Antibody Fv variants against NusA from Halococcus morrhuae

The target is the probable transcription termination protein NusA of Halococcus morrhuae.

Target sequence: MRVTLSDTALRHIALFEDVTGASAVDCLVDDDRVCFLVATGEMSDAIGPDGTTVEQVEERLDKRVSLVENADTAELFVANALAPAVVHNVTISENASTVAYAEVDRADTGVAIGRDGETIETARRLAERQFDIDDIELA

Starting Fv, numbered sequentially along each chain: VH: EVQLVQSGAEVKKPGSSVKVSCKASGYTFSRYNIGWVRQAPGQGLEWMGYISPSLGRTKYAQKFQGRVTITADESTTTAYMELSGLTSDDTAVYYCAREKQGSGFDYWGQGTTVTVSS VL: EIVLTQSPDFQSVTPKEKVTITCRASQRIGSYLHWYQQKPDQPPKLLIKYADKSISGVPSRFSGSGSGTDFTLTINGLEAEDAGTYYCQQDYQTPNTFGPGTKVDIK

Here is the predicted structure of the unmutated complex.
């Protein structure tokens, strides 16, 4: 899927790729944080040994950074976006709107939501941009 | 390998326009922005603007807004900068340079001297 | 618009000595600061990108440091060929801007 990237997102992607050697296919930029959608199979390069590479990205951006691994299917994509929460299954409903129903391990519901809802909101934004998913519901 | 070759020197009268070309070679043209930077005699570097060839997106410094137009032709891998309403203050060497957005200008053209005199 | 200042305006330096050039930004720009060298009648040459990342083909005596608002270019052991004018540039946001330059001459 091709998405529109702002000038700021493009600058952050260029820095991310230069520091990590991994590719980013999307970038969400907020006042206090940035989220990179990392190309499939490149998460370990982006994170680096003991997280040191992504920490360098955080230092250089002067913002918190989160990473989501891209996926070829909407179901796997939604599961990846809710990591590290354990997702048992994702079902896509396509009626008047497109909704992903993620079956998250009961112990991980808080992890899937994240601090101040940041994880679930980030997942929703990426899923809308990449797969035209209108919402994500935790089951 | 990577080269940016600019058009030749120009002498212009006040009130006229100048269009400088920048022919890129040795890389995939659409993957990099082309920026334009000028330098008046004995002065520092002044950023004018850029174009993203793949997006057609342009940004200009406020000082030049309304007088400058930056374009690119992907089929000829050539960028252009046109500056209108010339005054003697526009006498400068004009450079094109490429960059990935935010990564610095890694290759520069040789410069084009534009002299504005009556 | 982000204003960059440089210090000093001019240095005359004995070969083999250390040169320090500072650049200050009017707001925080993370590490989005680059350094260029320009010799007379030549286009600028990129020396350091993202505050401290080296560029292939640039001698190791050139190094950069800093983040946020305060940045430094260091030439550790000045060579005669290093005479020229040095510029910092930010591209944290448009319009991109350059510092006013620091001229370095050899004594």

All structures and effects on binding described here are computed, not measured.

The light-chain mutation D91W, in CDR-L3, ranks far lower than the starting design, which serves as the initial reference. Asp91 makes a hydrogen bond through its backbone to target Arg11, whereas with tryptophan the Fv cannot be placed reliably on the target. The large indole ring may leave too little room for this backbone to approach the arginine. The mutation is not kept.

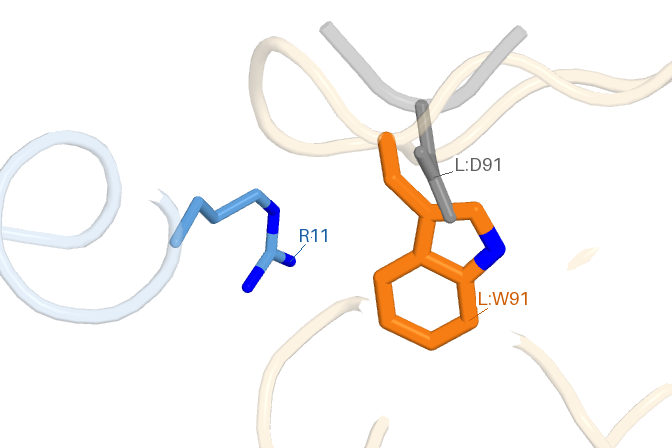
Light-chain D91W and target Arg11, with the old side chain in gray, the new one in orange and the target in blue. In every panel, a dashed line is a polar contact in that particular model; the discussion ignores those that don't recur across predictions.

Combining heavy-chain Q101E and G102N in CDR-H3 is predicted to weaken binding greatly. In the reference, Gln101 lies against target Arg11 and Gly102 just grazes it. A glutamate might be expected to pair with that arginine, but the variant yields no dependable model of the complex. The added charge cannot be separated from the loss of a flexible glycine, and both mutations are dropped.

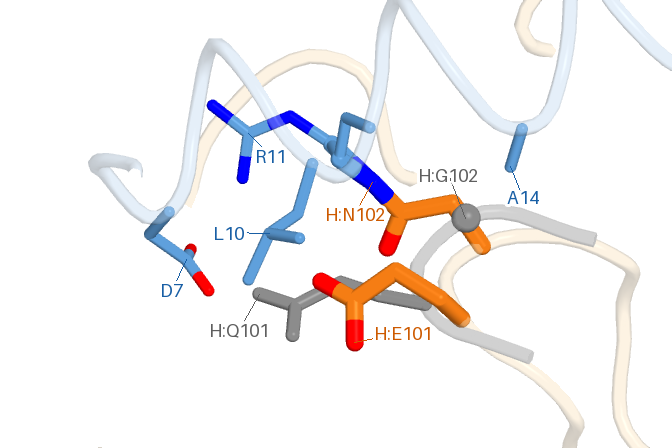
Heavy-chain Q101E and G102N with target Asp7, Leu10, Arg11 and Ala14.

Heavy-chain G102R alone is computed to be strongly unfavorable. It puts a long, positive side chain where glycine only skims target Arg11, and the binding mode becomes uncertain. Crowding, repulsion between the arginines or a need for glycine's backbone freedom could each contribute. Gly102 stays.

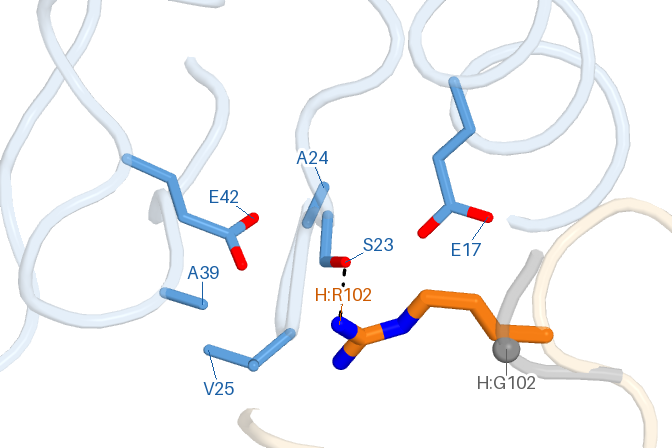
Heavy-chain G102R, with the reference superposed on the new pose, and target Glu17, Ser23, Ala24, Val25, Ala39 and Glu42.

The heavy-chain Q101K variant ranks far below the reference and is set aside. Neutral Gln101 rests on target Arg11, while the lysine variant has no trustworthy placement from which to read contacts. One plausible inference is that a positive charge is poorly tolerated so near the arginine.

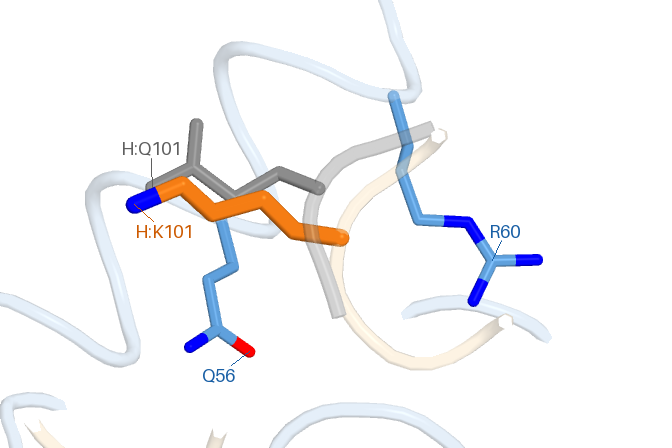
Heavy-chain Q101K, with the reference superposed on the new pose, and target Gln56 and Arg60.

Pairing heavy-chain Q101E with light-chain Y32W is predicted to weaken binding severely. Tyr32, in CDR-L1, nestles among target Arg11, His12, Leu15 and Leu61, and it hydrogen-bonds to the His12 side chain and to the backbone of Arg11 and His12. Tryptophan is larger and lacks the hydroxyl, so it may fit this site badly, while Glu101 changes the charge of another residue lying on Arg11. The modelled complex is too uncertain to assign the loss to either mutation, and neither is retained.

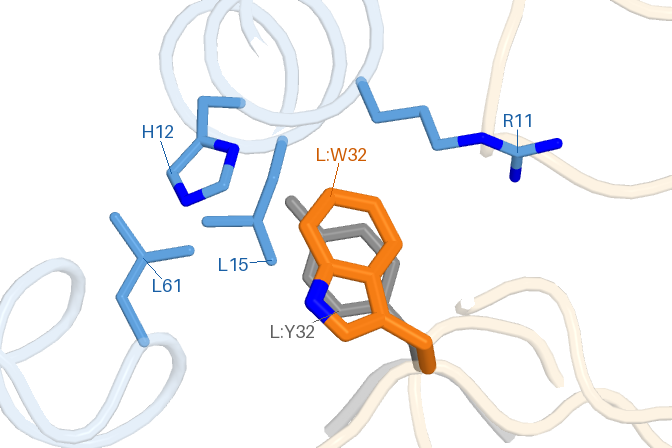
Light-chain Y32W with target Arg11, His12, Leu15 and Leu61.

Light-chain D91S ranks higher and becomes the reference. Ser91 keeps the backbone hydrogen bond that aspartate makes to target Arg11, although light-chain Tyr32 loses its bond to the backbone of target His12. These contacts do not explain the gain. Since Asp91 forms no salt bridge with the target, a small neutral residue may hold the same backbone position without the cost of partly burying a charge. A preference for small size would also fit the result with tryptophan.

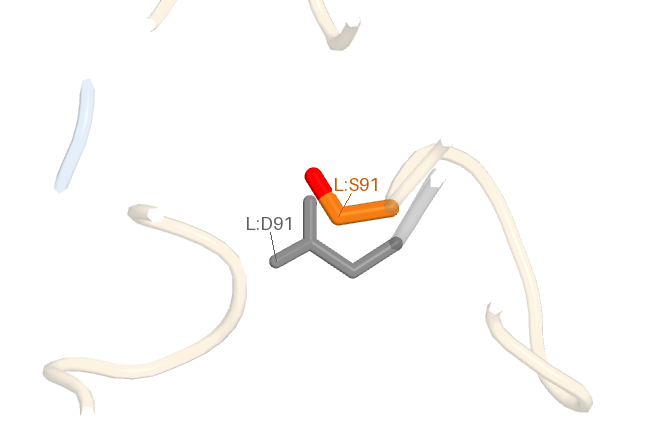
Light-chain D91S, with no target residue near enough to be drawn.

In the light-chain framework, K49R is computed to be highly unfavorable. Lys49 forms a salt bridge with target Asp18, and although arginine preserves the charge, the variant has no well-defined position on the target. The broader guanidinium group may not fit where the lysine amine does, so matching charge appears insufficient here. Lys49 is retained.

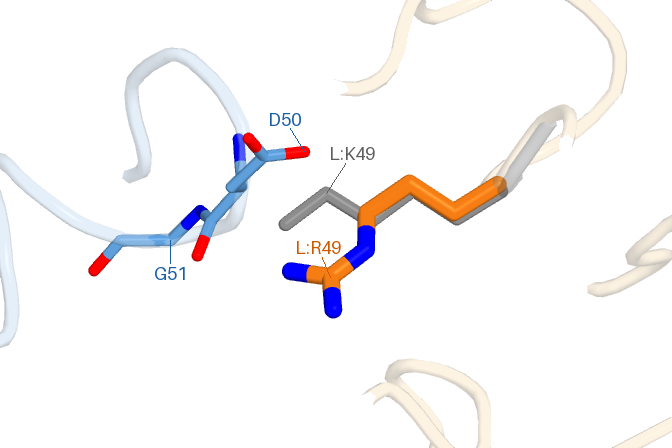
Light-chain K49R, with the reference superposed on the new pose, and target Asp50 and Gly51.

With light-chain Y92W in CDR-L3, the design ranks lower, leaving the reference unchanged. Both tyrosine and tryptophan make a backbone hydrogen bond to target Arg11, so no lost contact accounts for the difference. The bulkier ring may simply be harder to accommodate.

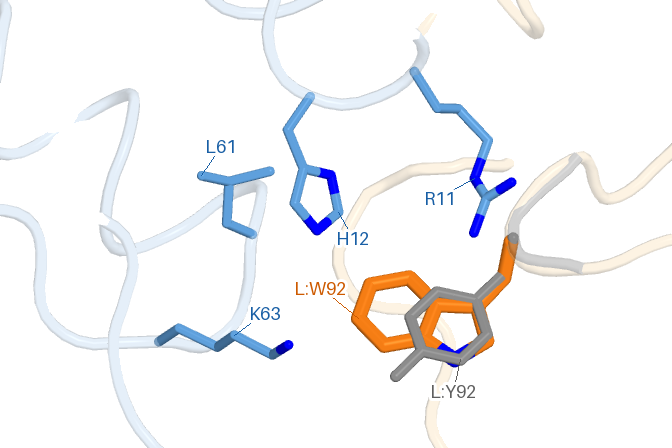
Light-chain Y92W with target Arg11, His12, Leu61 and Lys63.

Heavy-chain S52I, in CDR-H2, is predicted to strengthen binding greatly and is carried forward. Ser52 has no persistent contact with the target, whereas isoleucine reaches just far enough to brush target Asp7 and Leu10. A branched hydrocarbon suits the leucine, and it may also shelter the polar bonds that heavy-chain Tyr50, Arg57 and Lys59 make with Asp7. The new contacts are light for so large an effect and probably explain only part of it.

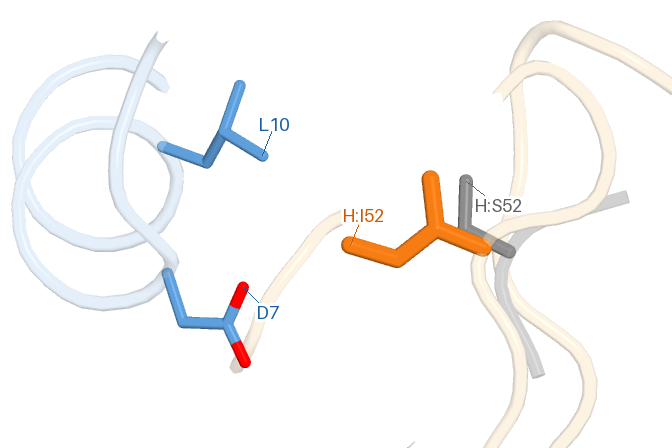
Heavy-chain S52I with target Asp7 and Leu10.

A variant with heavy-chain R57H and light-chain Y32M ranks lower than this reference. Arg57, in CDR-H2, forms a salt bridge with target Asp7 and a hydrogen bond to the backbone of target Leu5, but the shorter, mostly neutral histidine keeps no lasting contact. Met32 lacks the ring and hydroxyl with which tyrosine engages the site around target Arg11 and His12, and it lies instead against target Ser6 and Thr8 as the Fv adopts a different pose. Either mutation could drive that shift, and both are discarded.

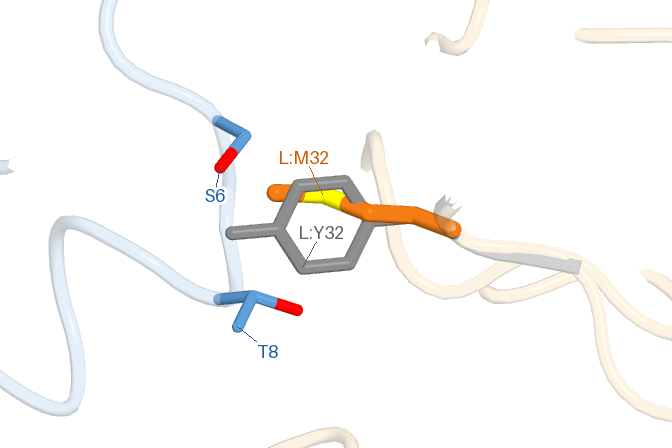
Light-chain Y32M, with the reference superposed on the new pose, and target Ser6 and Thr8.

Heavy-chain Q101G together with light-chain Q93D is computed to be unfavorable. In the current reference Gln101 rests on target Leu10 and Arg11, while glycine, having no side chain, only grazes these residues and Ala14. In CDR-L3, Asp93 stays at the fringe of target Arg11, as glutamine does. Heavy-chain Lys59 also loses its salt bridge with target Asp7. Reduced packing and the lost ion pair are plausible causes, though neither mutation is tested alone. The pair is not kept.

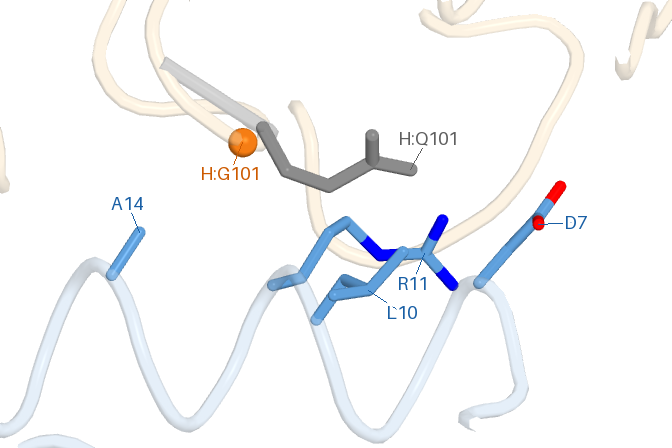
Heavy-chain Q101G with target Asp7, Leu10, Arg11 and Ala14.

The light-chain pair S31D and Q93M ranks far lower and is rejected. Ser31, in CDR-L1, sits against target Arg60, and their backbones share a hydrogen bond. Asp31 exchanges these contacts for a salt bridge with the same arginine, while Met93 gives up the faint contact with target Arg11. Elsewhere, heavy-chain Ser54 gains a backbone hydrogen bond to target Arg2, and heavy-chain Lys100 meets target Ala14 and pairs with Glu17. However, heavy-chain Tyr50 loses its hydrogen bond to target Asp7, light-chain Arg28 its salt bridge with target Asp62, and light-chain Tyr32 its packing against target His12. The new ion pairs apparently do not compensate for disturbing contacts across the interface.

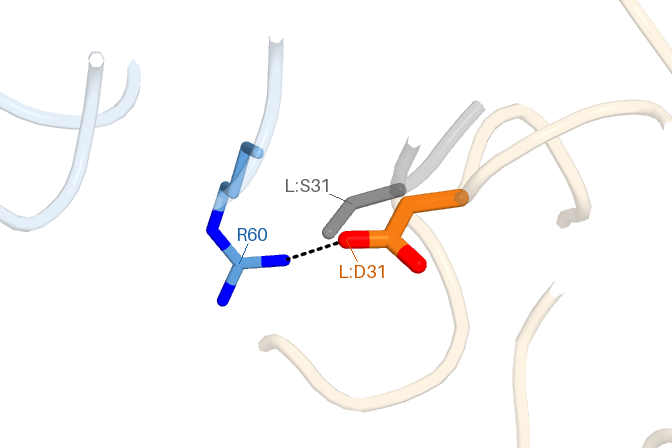
Light-chain S31D with target Arg60.

Light-chain Q93E and N96Y, both in CDR-L3, are together predicted to strengthen binding slightly, and they enter the reference. Glu93 remains in marginal contact with target Arg11, and Tyr96 now just reaches that arginine, where asparagine has no regular target contact. Light-chain Lys53 also comes close to the like charge of target Arg60. An acid and an aromatic ring near Arg11 could offer a weak attraction, perhaps partly offset by that repulsion, but the small gain cannot be credited to either mutation.

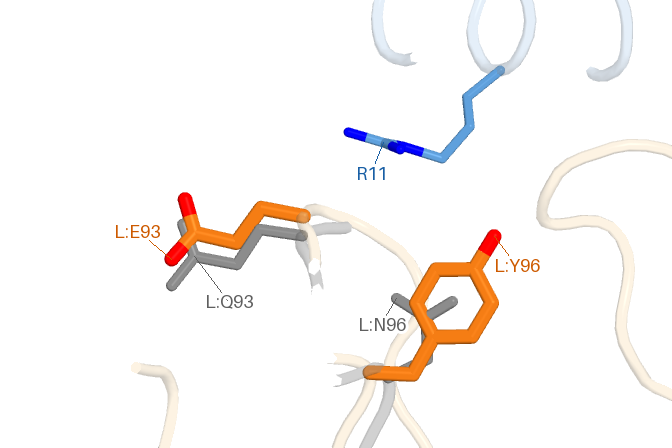
Light-chain Q93E and N96Y with target Arg11.

Introducing heavy-chain I52N with light-chain S91Q is computed to be very unfavorable, and the reference stands. Polar Asn52 still brushes target Leu10 but no longer reaches Asp7. Gln91 loses the backbone hydrogen bond to target Arg11 and keeps only a glancing contact, although light-chain Tyr96 gains a hydrogen bond to that arginine. The effects are not separated, but they agree with the single mutations in suggesting a nonpolar residue at heavy-chain position 52 and a small one at light-chain position 91.

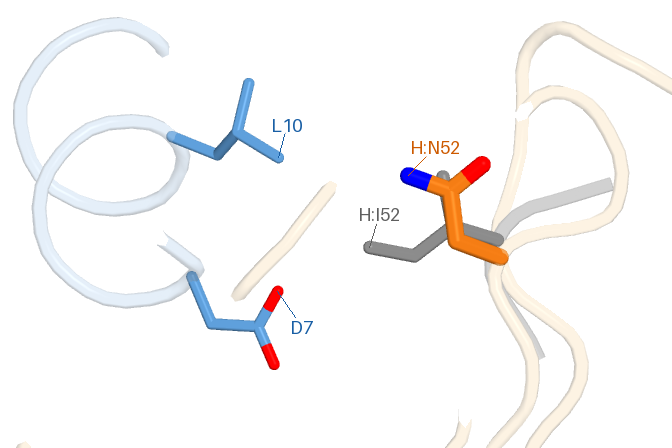
Heavy-chain I52N with target Asp7 and Leu10.

The highest-ranking design carries heavy-chain S52I and light-chain D91S, Q93E and N96Y. It ranks far higher than the starting design, and its interface is predicted with confidence.

Final Fv: VH: EVQLVQSGAEVKKPGSSVKVSCKASGYTFSRYNIGWVRQAPGQGLEWMGYIIPSLGRTKYAQKFQGRVTITADESTTTAYMELSGLTSDDTAVYYCAREKQGSGFDYWGQGTTVTVSS VL: EIVLTQSPDFQSVTPKEKVTITCRASQRIGSYLHWYQQKPDQPPKLLIKYADKSISGVPSRFSGSGSGTDFTLTINGLEAEDAGTYYCQQSYETPYTFGPGTKVDIK

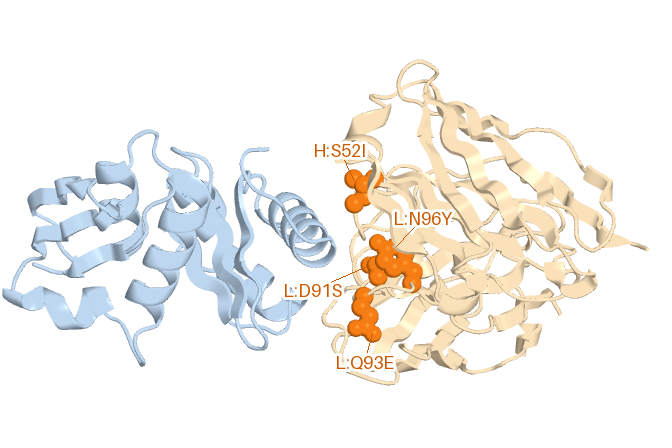
The whole final complex, with the target in pale blue, the Fv in pale orange and the side chains that differ from the start as orange spheres.

The predictions favor a binder that covers the helical surface around target Arg11, Leu15 and Arg60 and matches the surrounding charges. Heavy-chain Arg57 and Lys59 supply positive charge to target Asp7, supported by a hydrogen bond from heavy-chain Tyr50. On the light chain, Lys49 and Lys53 pair with target Asp18, Arg28 with target Asp62, and Asp52 with target Arg60. Light-chain Tyr32 and Tyr50 combine ring packing around target Leu15 with hydrogen bonding, while light-chain Ser31 lies backbone to backbone with target Arg60.

Around target Arg11, the favored arrangement is a small neutral serine at light-chain position 91 and tyrosine at 92, both bonding through their backbones, with glutamine and glycine at heavy-chain positions 101 and 102. A hydrophobic isoleucine at heavy-chain position 52, beside target Leu10, brings the largest predicted gain, and light-chain Glu93 with Tyr96 adds a little. The predictions argue against tryptophan at light-chain positions 91 and 92, positive side chains at heavy-chain positions 101 and 102, and arginine in place of light-chain Lys49. Less directly, since the evidence comes from paired mutations, they also disfavor replacing light-chain Tyr32 or heavy-chain Arg57, or trading an established backbone hydrogen bond for a new salt bridge.